# A nanobody against bacterial small ribosomal subunit protein uS15

Target sequence: MALDTAKKQEIIAKYSRGENDTGSTEVQVALITERIKYLTDHLKTNKKDHSSRLGLLKLVGQRRRLMRYLRKVDLGRWNIIKSDMGIRN

Starting nanobody, numbered sequentially along the chain: QVQLVESGGGLVQAGGTLKLSCAASGSISSFRVMAWYRQAPGKQRELVASITRYDKPAYADSVKGRFTISKDNAENTLYLRMNSLKPEDTAVYYCKAVELRSGRYFEYWGQGTQVTVSS

Predicted structure:
Amino acid sequence: MALDTAKKQEIIAKYSRGENDTGSTEVQVALITERIKYLTDHLKTNKKDHSSRLGLLKLVGQRRRLMRYLRKVDLGRWNIIKSDMGIRN
Amino acid sequence: QVQLVESGGGLVQAGGTLKLSCAASGSISSFRVMAWYRQAPGKQRELVASITRYDKPAYADSVKGRFTISKDNAENTLYLRMNSLKPEDTAVYYCKAVELRSGRYFEYWGQGTQVTVSS
């Protein structure tokens, strides 16, 4: 299950770059990070759920690509997000 | 360091109304988002409602239509008006605020206020 609507909107509000920004790199990374947290916790008690494990791996890869992009276009924004979400190099 | 203090909790009968307040020790106009969370005994803390600095509210499905979040920048206070209360709304309610300051995100939490809804 993905994030509920209210939690998604709180995350968007925290990281948005403008009033109607729902798709900036920061927002995308934040939403993926919440999905990673959910799946990681899910898999702690559902270790045989291979479909969810595949989904987790895809999300980690997607986040890594977004972070690489953000670092290339704006190092300052990258540093803020990396530090805030505790994303390792 | 911002301090958040919740108030307005109490015991209320099912179907009743309650209004929670969260007073901030400083200006709330720059907070990126403020929110109400709740935690029932034995459960994880869950988001109830949030409001952006542009006054856009969002609600958990379980409270939509019954609860109204609002804020008053002049009074530095966040509100939650709760109508049609149900026993499952019984929880400790927490105020949360998020600030981006000097390139860092800060999250502030209040101590919570108890809401008990009797059947």

All structures and outcomes here are computed predictions, not measurements.

## Trial 1: A35H/Y54R/Y105H

The binder's Ala35 grazes target Glu10, Tyr54 rests on Glu19, and Tyr105 lies against Lys14, Tyr15, Ile80 and Asp84. With all three swapped, predicted binding is far weaker. The variant cannot be placed reliably, so its contacts offer no explanation, and the starting design remains the incumbent.

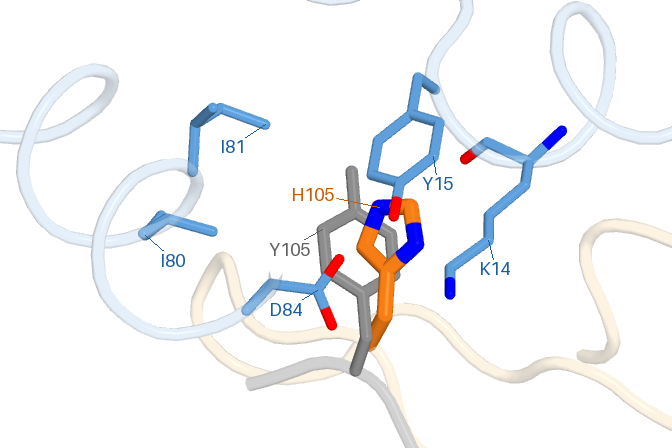
Y105H laid onto the earlier pose near Lys14, Tyr15, Ile80 and Asp84, with the old side chain gray, the new orange and target residues blue. These views use one predicted model apiece and draw its polar contacts as dashes; the discussion ignores those that don't recur across predictions.

## Trial 2: S50A/A58G/Y59I

In CDR2, Ser50 brushes target Ala6 and Glu10, Ala58 sits against Gln9, and Tyr59 just reaches Ala6. The calculation favors this variant, which becomes the incumbent. Ala50 now packs against Glu10, while Gly58 and Ile59 skim Ala6 and Gln9. Smaller side chains may let this strand settle against the target helix, though no swap is tested alone.

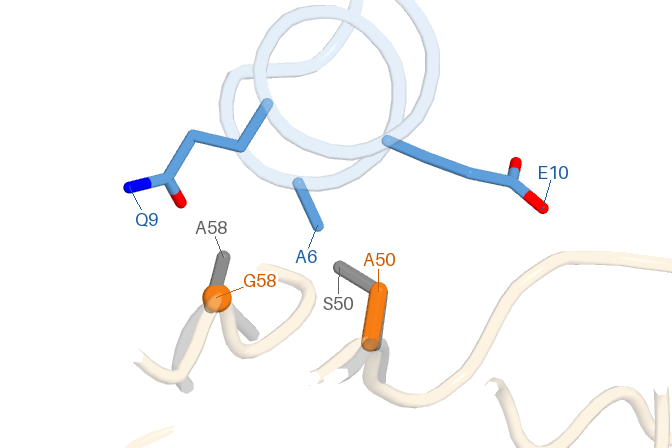
A58G and S50A beside target Ala6, Gln9 and Glu10.

## Trial 3: Y54G/G58A/V98I

Binder Tyr54 contacts target Glu19, Gly58 skims Ala6 and Gln9, and Val98 meets Lys14. The variant ranks about level, so the incumbent stays. Ala58 sits more firmly against Ala6 and Gln9, and Ile98 still meets Lys14. Gly54 has no lasting partner, and the binder's Thr52 contact with Ala13 and Glu107 salt bridge to Lys14 disappear. Gains and losses may cancel.

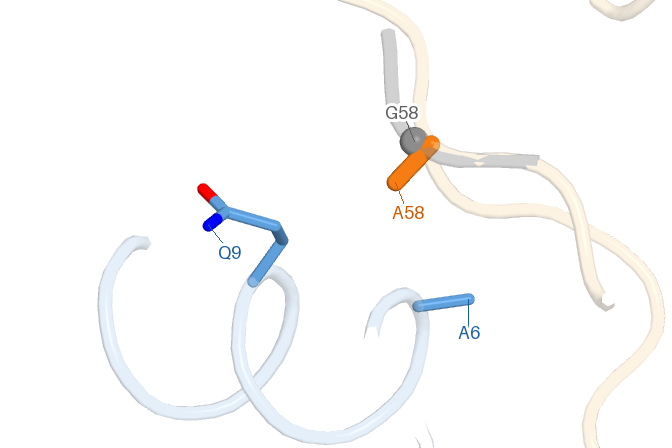
G58A beside target Ala6 and Gln9.

## Trial 4: Y54F/Y105K/E107Q

Binder Tyr54 touches target Glu19, Tyr105 covers the patch around Tyr15 and Ile80, and Glu107 pairs with Lys14. The result is a far poorer predicted binder, with no dependable pose. Adding a positive charge and removing a negative one near target Lys14 could be unfavorable, but that is conjecture.

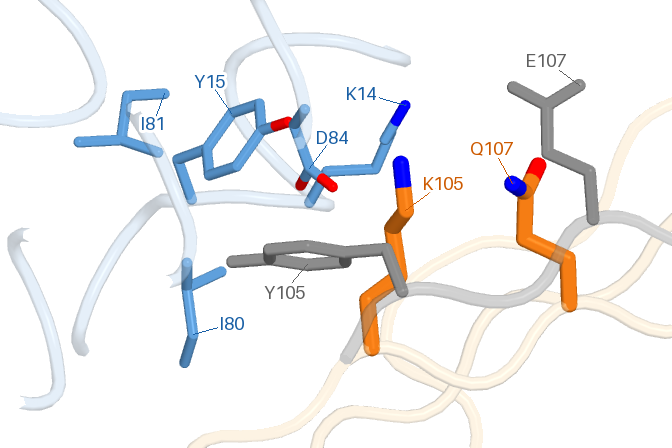
Y105K and E107Q near target Lys14, Tyr15, Ile80 and Asp84.

## Trial 5: R32K/G103K/E107D

Arg32 in CDR1 lies against target Lys14 and hydrogen-bonds to the backbone of Lys14 and Ser16. In CDR3, Gly103 grazes Ile80 and Glu107 pairs with Lys14. Predicted binding is stronger, and all three swaps are carried forward.

Lys32 keeps the Lys14 packing and Ser16 bond, while Tyr105 now bonds to the Lys14 backbone. Asp107 preserves the salt bridge, and Lys103 leans on Ile80, plausibly through its hydrocarbon stem. The credit cannot be divided.

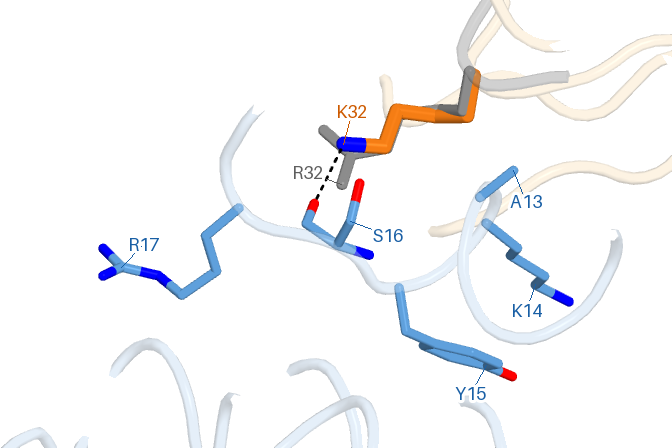
R32K beside target Lys14, Tyr15 and Ser16.

## Trial 6: T52D

Thr52 in CDR2 rests against target Ala13. The swap ranks better, giving a new incumbent. Asp52 keeps that contact, and the differences appear elsewhere: the backbones of binder Lys56 and Asp61 gain hydrogen bonds to target Gln9 and Asp4, respectively. The Tyr37 bond to target Lys7 and the Asp107 salt bridge are lost. Aspartate may help by reseating the loop.

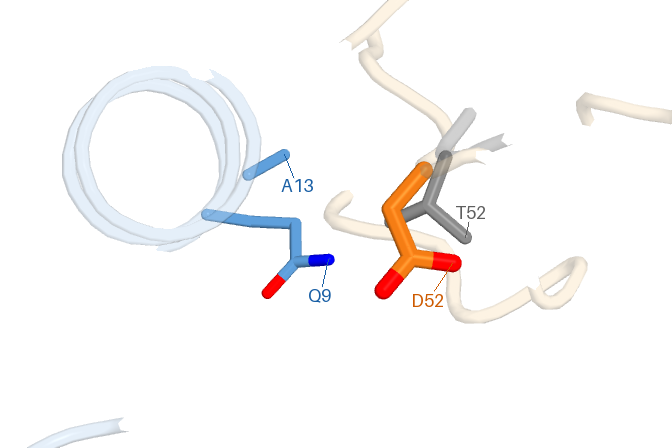
T52D beside target Gln9 and Ala13.

## Trial 7: V33A/Y54H/G58K

Binder Val33 nestles among target Glu10, Ala13 and Lys14, Tyr54 covers Gly18 and Glu19, and Gly58 skims Thr5, Ala6 and Gln9. This combination is strongly disfavored by the calculation, and its placement is uncertain. Lost packing at 33 or crowding at 58 might contribute.

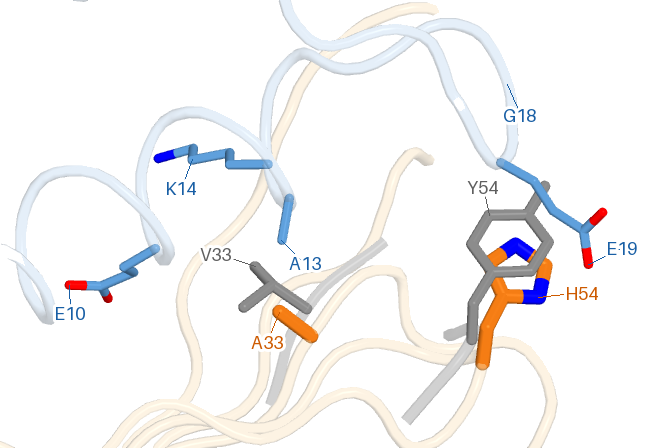
V33A and Y54H near target Glu10, Ala13, Lys14, Gly18 and Glu19.

## Trial 8: A50S/V98F/K103R

Binder Ala50, Val98 and Lys103 touch target Glu10, Lys14 and Ile80, respectively. The variant ranks far worse. Those contacts survive and Phe98 also reaches Glu10, but Val33 leaves Glu10, Asp52 leaves Ala13, and Lys56 loses its Gln9 bond. The bulky ring may shift the helix away from its other partners.

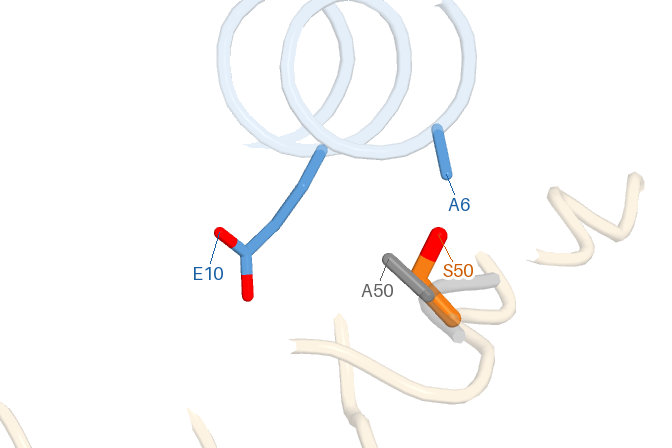
A50S beside target Ala6 and Glu10.

## Trial 9: A50W

The methyl group of binder Ala50 sits against target Glu10. With tryptophan there, predicted binding is much weaker. Trp50 bonds to the Ala6 backbone and contacts Gln9, Glu10 and Ala13. However, binder Val33 and Tyr37 lose their packing against Glu10, Asp52 leaves Ala13, and Lys96 nears the like-charged target Lys7. The indole seems to gain its contacts by displacing those of its neighbors.

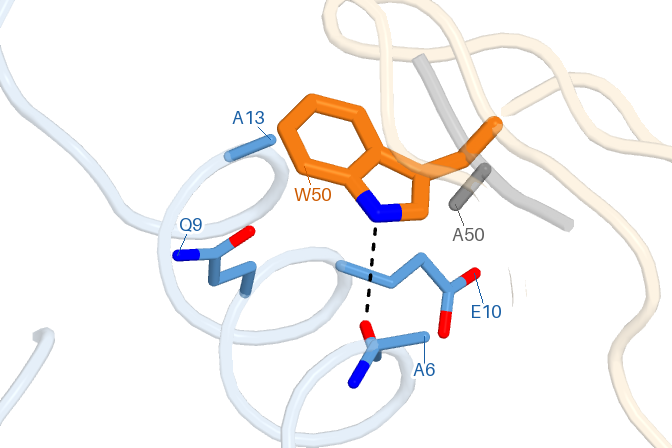
A50W among target Ala6, Gln9, Glu10 and Ala13.

## Trial 10: Y105M

Binder Tyr105 bonds to the backbone of target Lys14 and lies against Lys14, Tyr15, Ile80 and Asp84. Methionine makes a poorer predicted binder. It loses the hydrogen bond and the Ile80 contact, suggesting that tyrosine's ring and hydroxyl suit this partly polar patch better than a flexible, nonpolar chain.

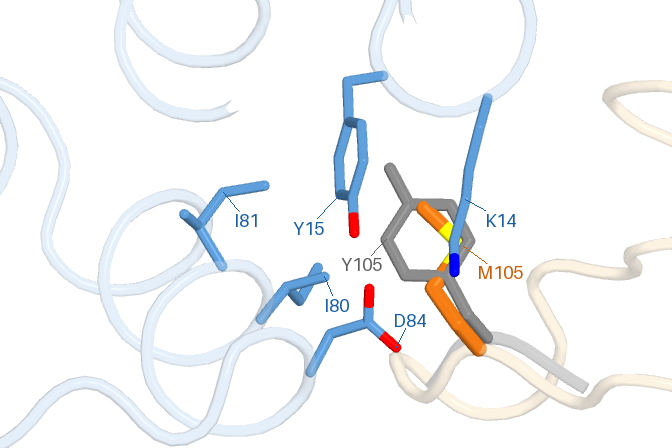
Y105M near target Lys14, Tyr15, Ile80 and Asp84.

## Trial 11: D52N

Binder Asp52 touches target Ala13. Predicted binding is essentially unchanged with the amide, and the incumbent stays. Asn52 makes the same contact, so aspartate's advantage over threonine probably owes more to shape than to charge.

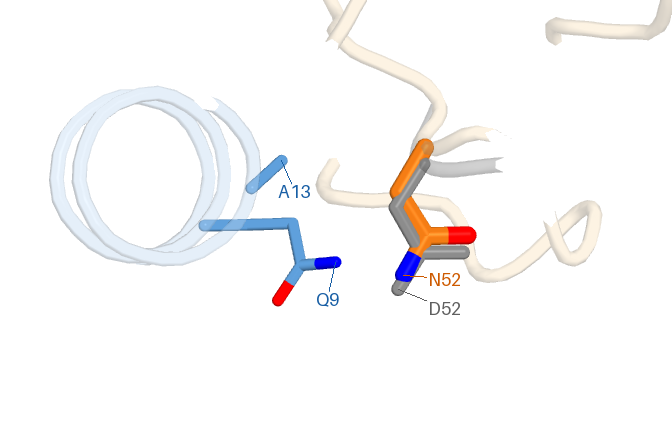
D52N beside target Gln9 and Ala13.

## Trial 12: A50V/Y54P/Y105W

Binder Ala50 meets target Glu10, Tyr54 covers Gly18 and Glu19, and Tyr105 spans the Lys14 and Ile80 patch. The calculation disfavors these swaps. Val50 adds Ala6 and Gln9, and Trp105 keeps the backbone bond while adding Ile81. Yet Pro54 holds no contact, and binder Leu47, Asp52 and Lys103 part from Glu10, Ala13 and Ile80, respectively. The larger side chains may disturb the surrounding fit.

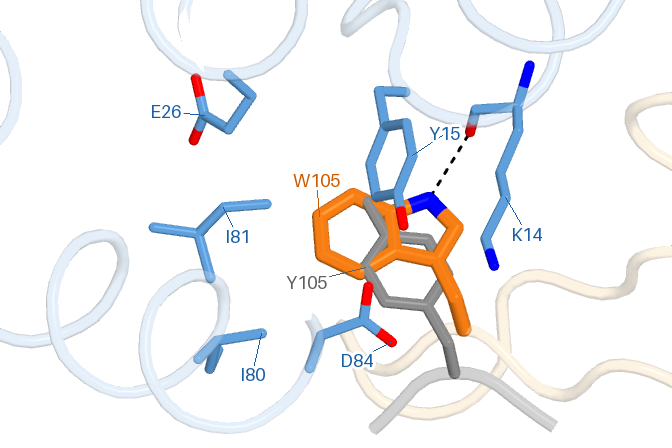
Y105W among target Lys14, Tyr15, Ile80, Ile81 and Asp84.

## Trial 13: D52E/Y54K/Y105I

Binder Asp52 touches target Ala13, Tyr54 covers Gly18 and Glu19, and Tyr105 bonds to the Lys14 backbone. This design ranks much worse. Glu52 gains a bond to Gln9, but Lys54 retains only Glu19, and Ile105 packs without a hydrogen bond. Binder Lys96 also approaches target Lys14, where repulsion may add to the cost.

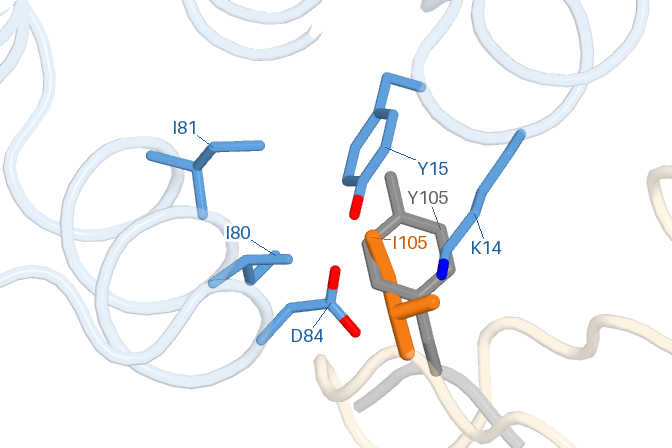
Y105I near target Lys14, Tyr15, Ile80 and Asp84.

## Trial 14: V33I/A50S/Y54R

Binder Val33 contacts target Glu10, Ala13 and Lys14, Ala50 meets Glu10, and Tyr54 covers Gly18 and Glu19. Predicted binding is far weaker. Ile33 loses Lys14, Ser50 only brushes the helix, and Arg54 touches Glu19 without forming a salt bridge. Asp52 also leaves Ala13, so looser packing is a likely cause.

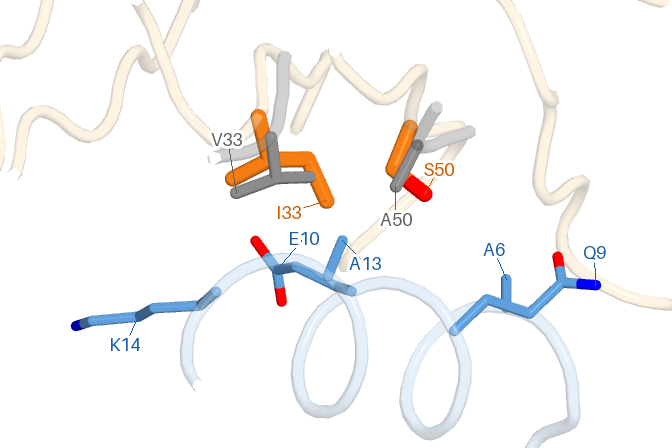
V33I and A50S beside target Ala6, Glu10, Ala13 and Lys14.

## Trial 15: V33I/A50S/Y105L

Binder Val33 and Ala50 both touch target Glu10, with Val33 extending to Ala13 and Lys14, while Tyr105 bonds to the Lys14 backbone. The variant is a much poorer predicted binder. Again Ile33 misses Lys14 and Ser50 makes only light contact. Leu105 covers the patch but cannot supply the hydrogen bond. The recurring V33I/A50S pair is suspect, though never tested by itself.

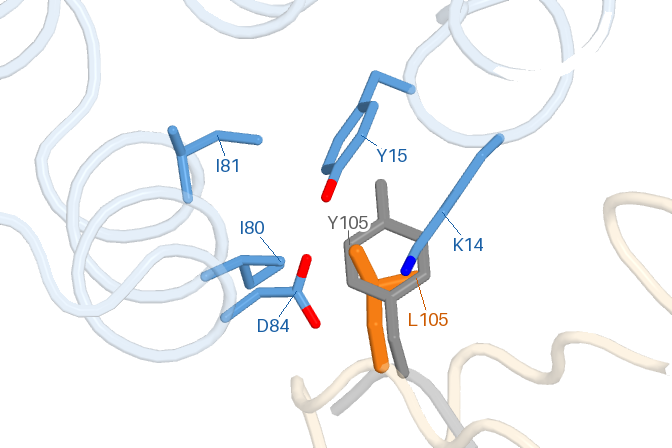
Y105L near target Lys14, Tyr15, Ile80 and Asp84.

## Trial 16: V33H/Y54F/K103W

Binder Val33 sits among target Glu10, Ala13 and Lys14, Tyr54 lies over Gly18 and Glu19, and Lys103 leans on Ile80. The variant ranks worse. All these contacts persist, and His33 even adds a hydrogen bond to Glu10, so the contacts do not explain the decline.

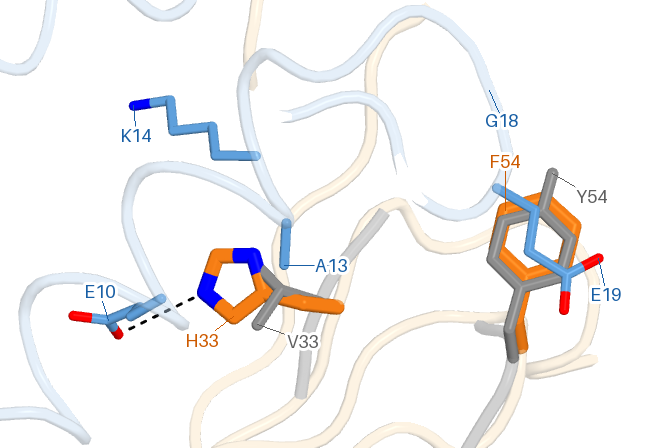
V33H and Y54F near target Glu10, Ala13, Lys14, Gly18 and Glu19.

## Trial 17: Y54F/G58H/Y105F

Binder Tyr54 covers target Gly18 and Glu19, Gly58 skims Thr5, Ala6 and Gln9, and Tyr105 bonds to the Lys14 backbone. Predicted binding is weaker. Both phenylalanines keep their packing, but Phe105 lacks the hydrogen bond. His58 presses against Ala6 and Gln9, and the binder's backbone bonds to Gln9 and Asp4 vanish. Crowding and the missing hydroxyl at 105 could both matter.

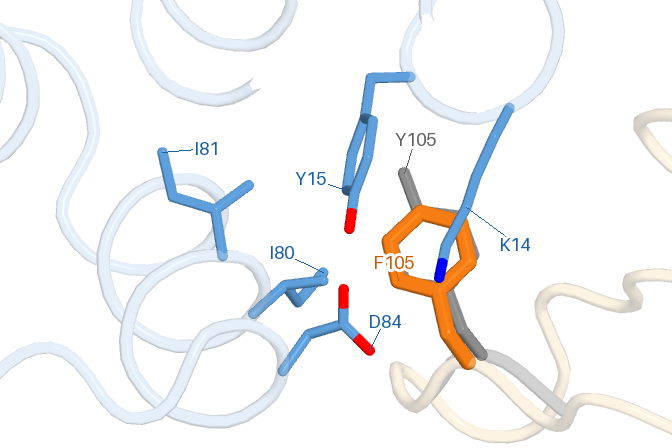
Y105F near target Lys14, Tyr15, Ile80 and Asp84.

## What uS15 wants from a binder

The best design is the incumbent from trial 6, carrying R32K/S50A/T52D/A58G/Y59I/G103K/E107D. It ranks far better than the start, and its interface is predicted with confidence.

Final sequence: QVQLVESGGGLVQAGGTLKLSCAASGSISSFKVMAWYRQAPGKQRELVAAIDRYDKPGIADSVKGRFTISKDNAENTLYLRMNSLKPEDTAVYYCKAVELRSKRYFDYWGQGTQVTVSS

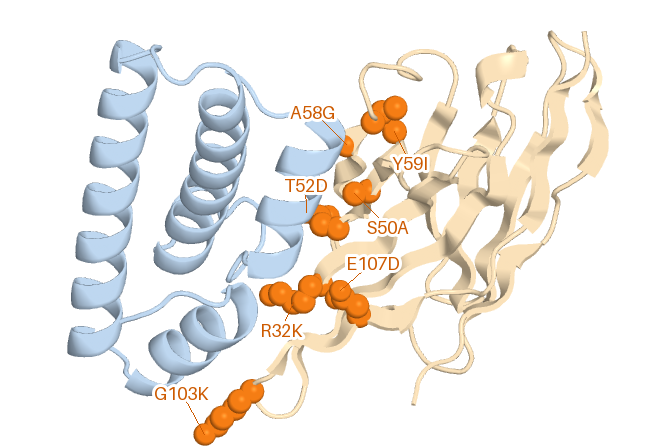
The final complex, with the target pale blue, the binder pale orange and side chains that differ from the start as orange spheres.

The predictions favor a close fit along the target helix from Ala6 to Lys14. Binder Val33, Leu47, Ala50 and Val98 supply nonpolar packing, while Tyr37 and Lys96 meet target Glu10 with a hydrogen bond and a salt bridge. Position 50 fares best as small alanine, and position 52 as aspartate or asparagine. Glycine or alanine at 58 appears to leave room for the target helix.

At binder position 105, the calculation prefers tyrosine, which bonds to the target's Lys14 backbone while reaching Tyr15, Ile80 and Asp84. Every variant replacing it ranks worse, although only methionine is tested alone. Lys32 at target Ser16, Tyr54 over Gly18 and Glu19, and Lys103 against Ile80 complete the rim, with their individual contributions unresolved.

The predictions argue against bulk at 50, against giving up Tyr105 and, less directly, against replacing Val33 or bringing positive charge close to target Lys7 and Lys14. Extra contacts are a poor guide when they displace the packing already there.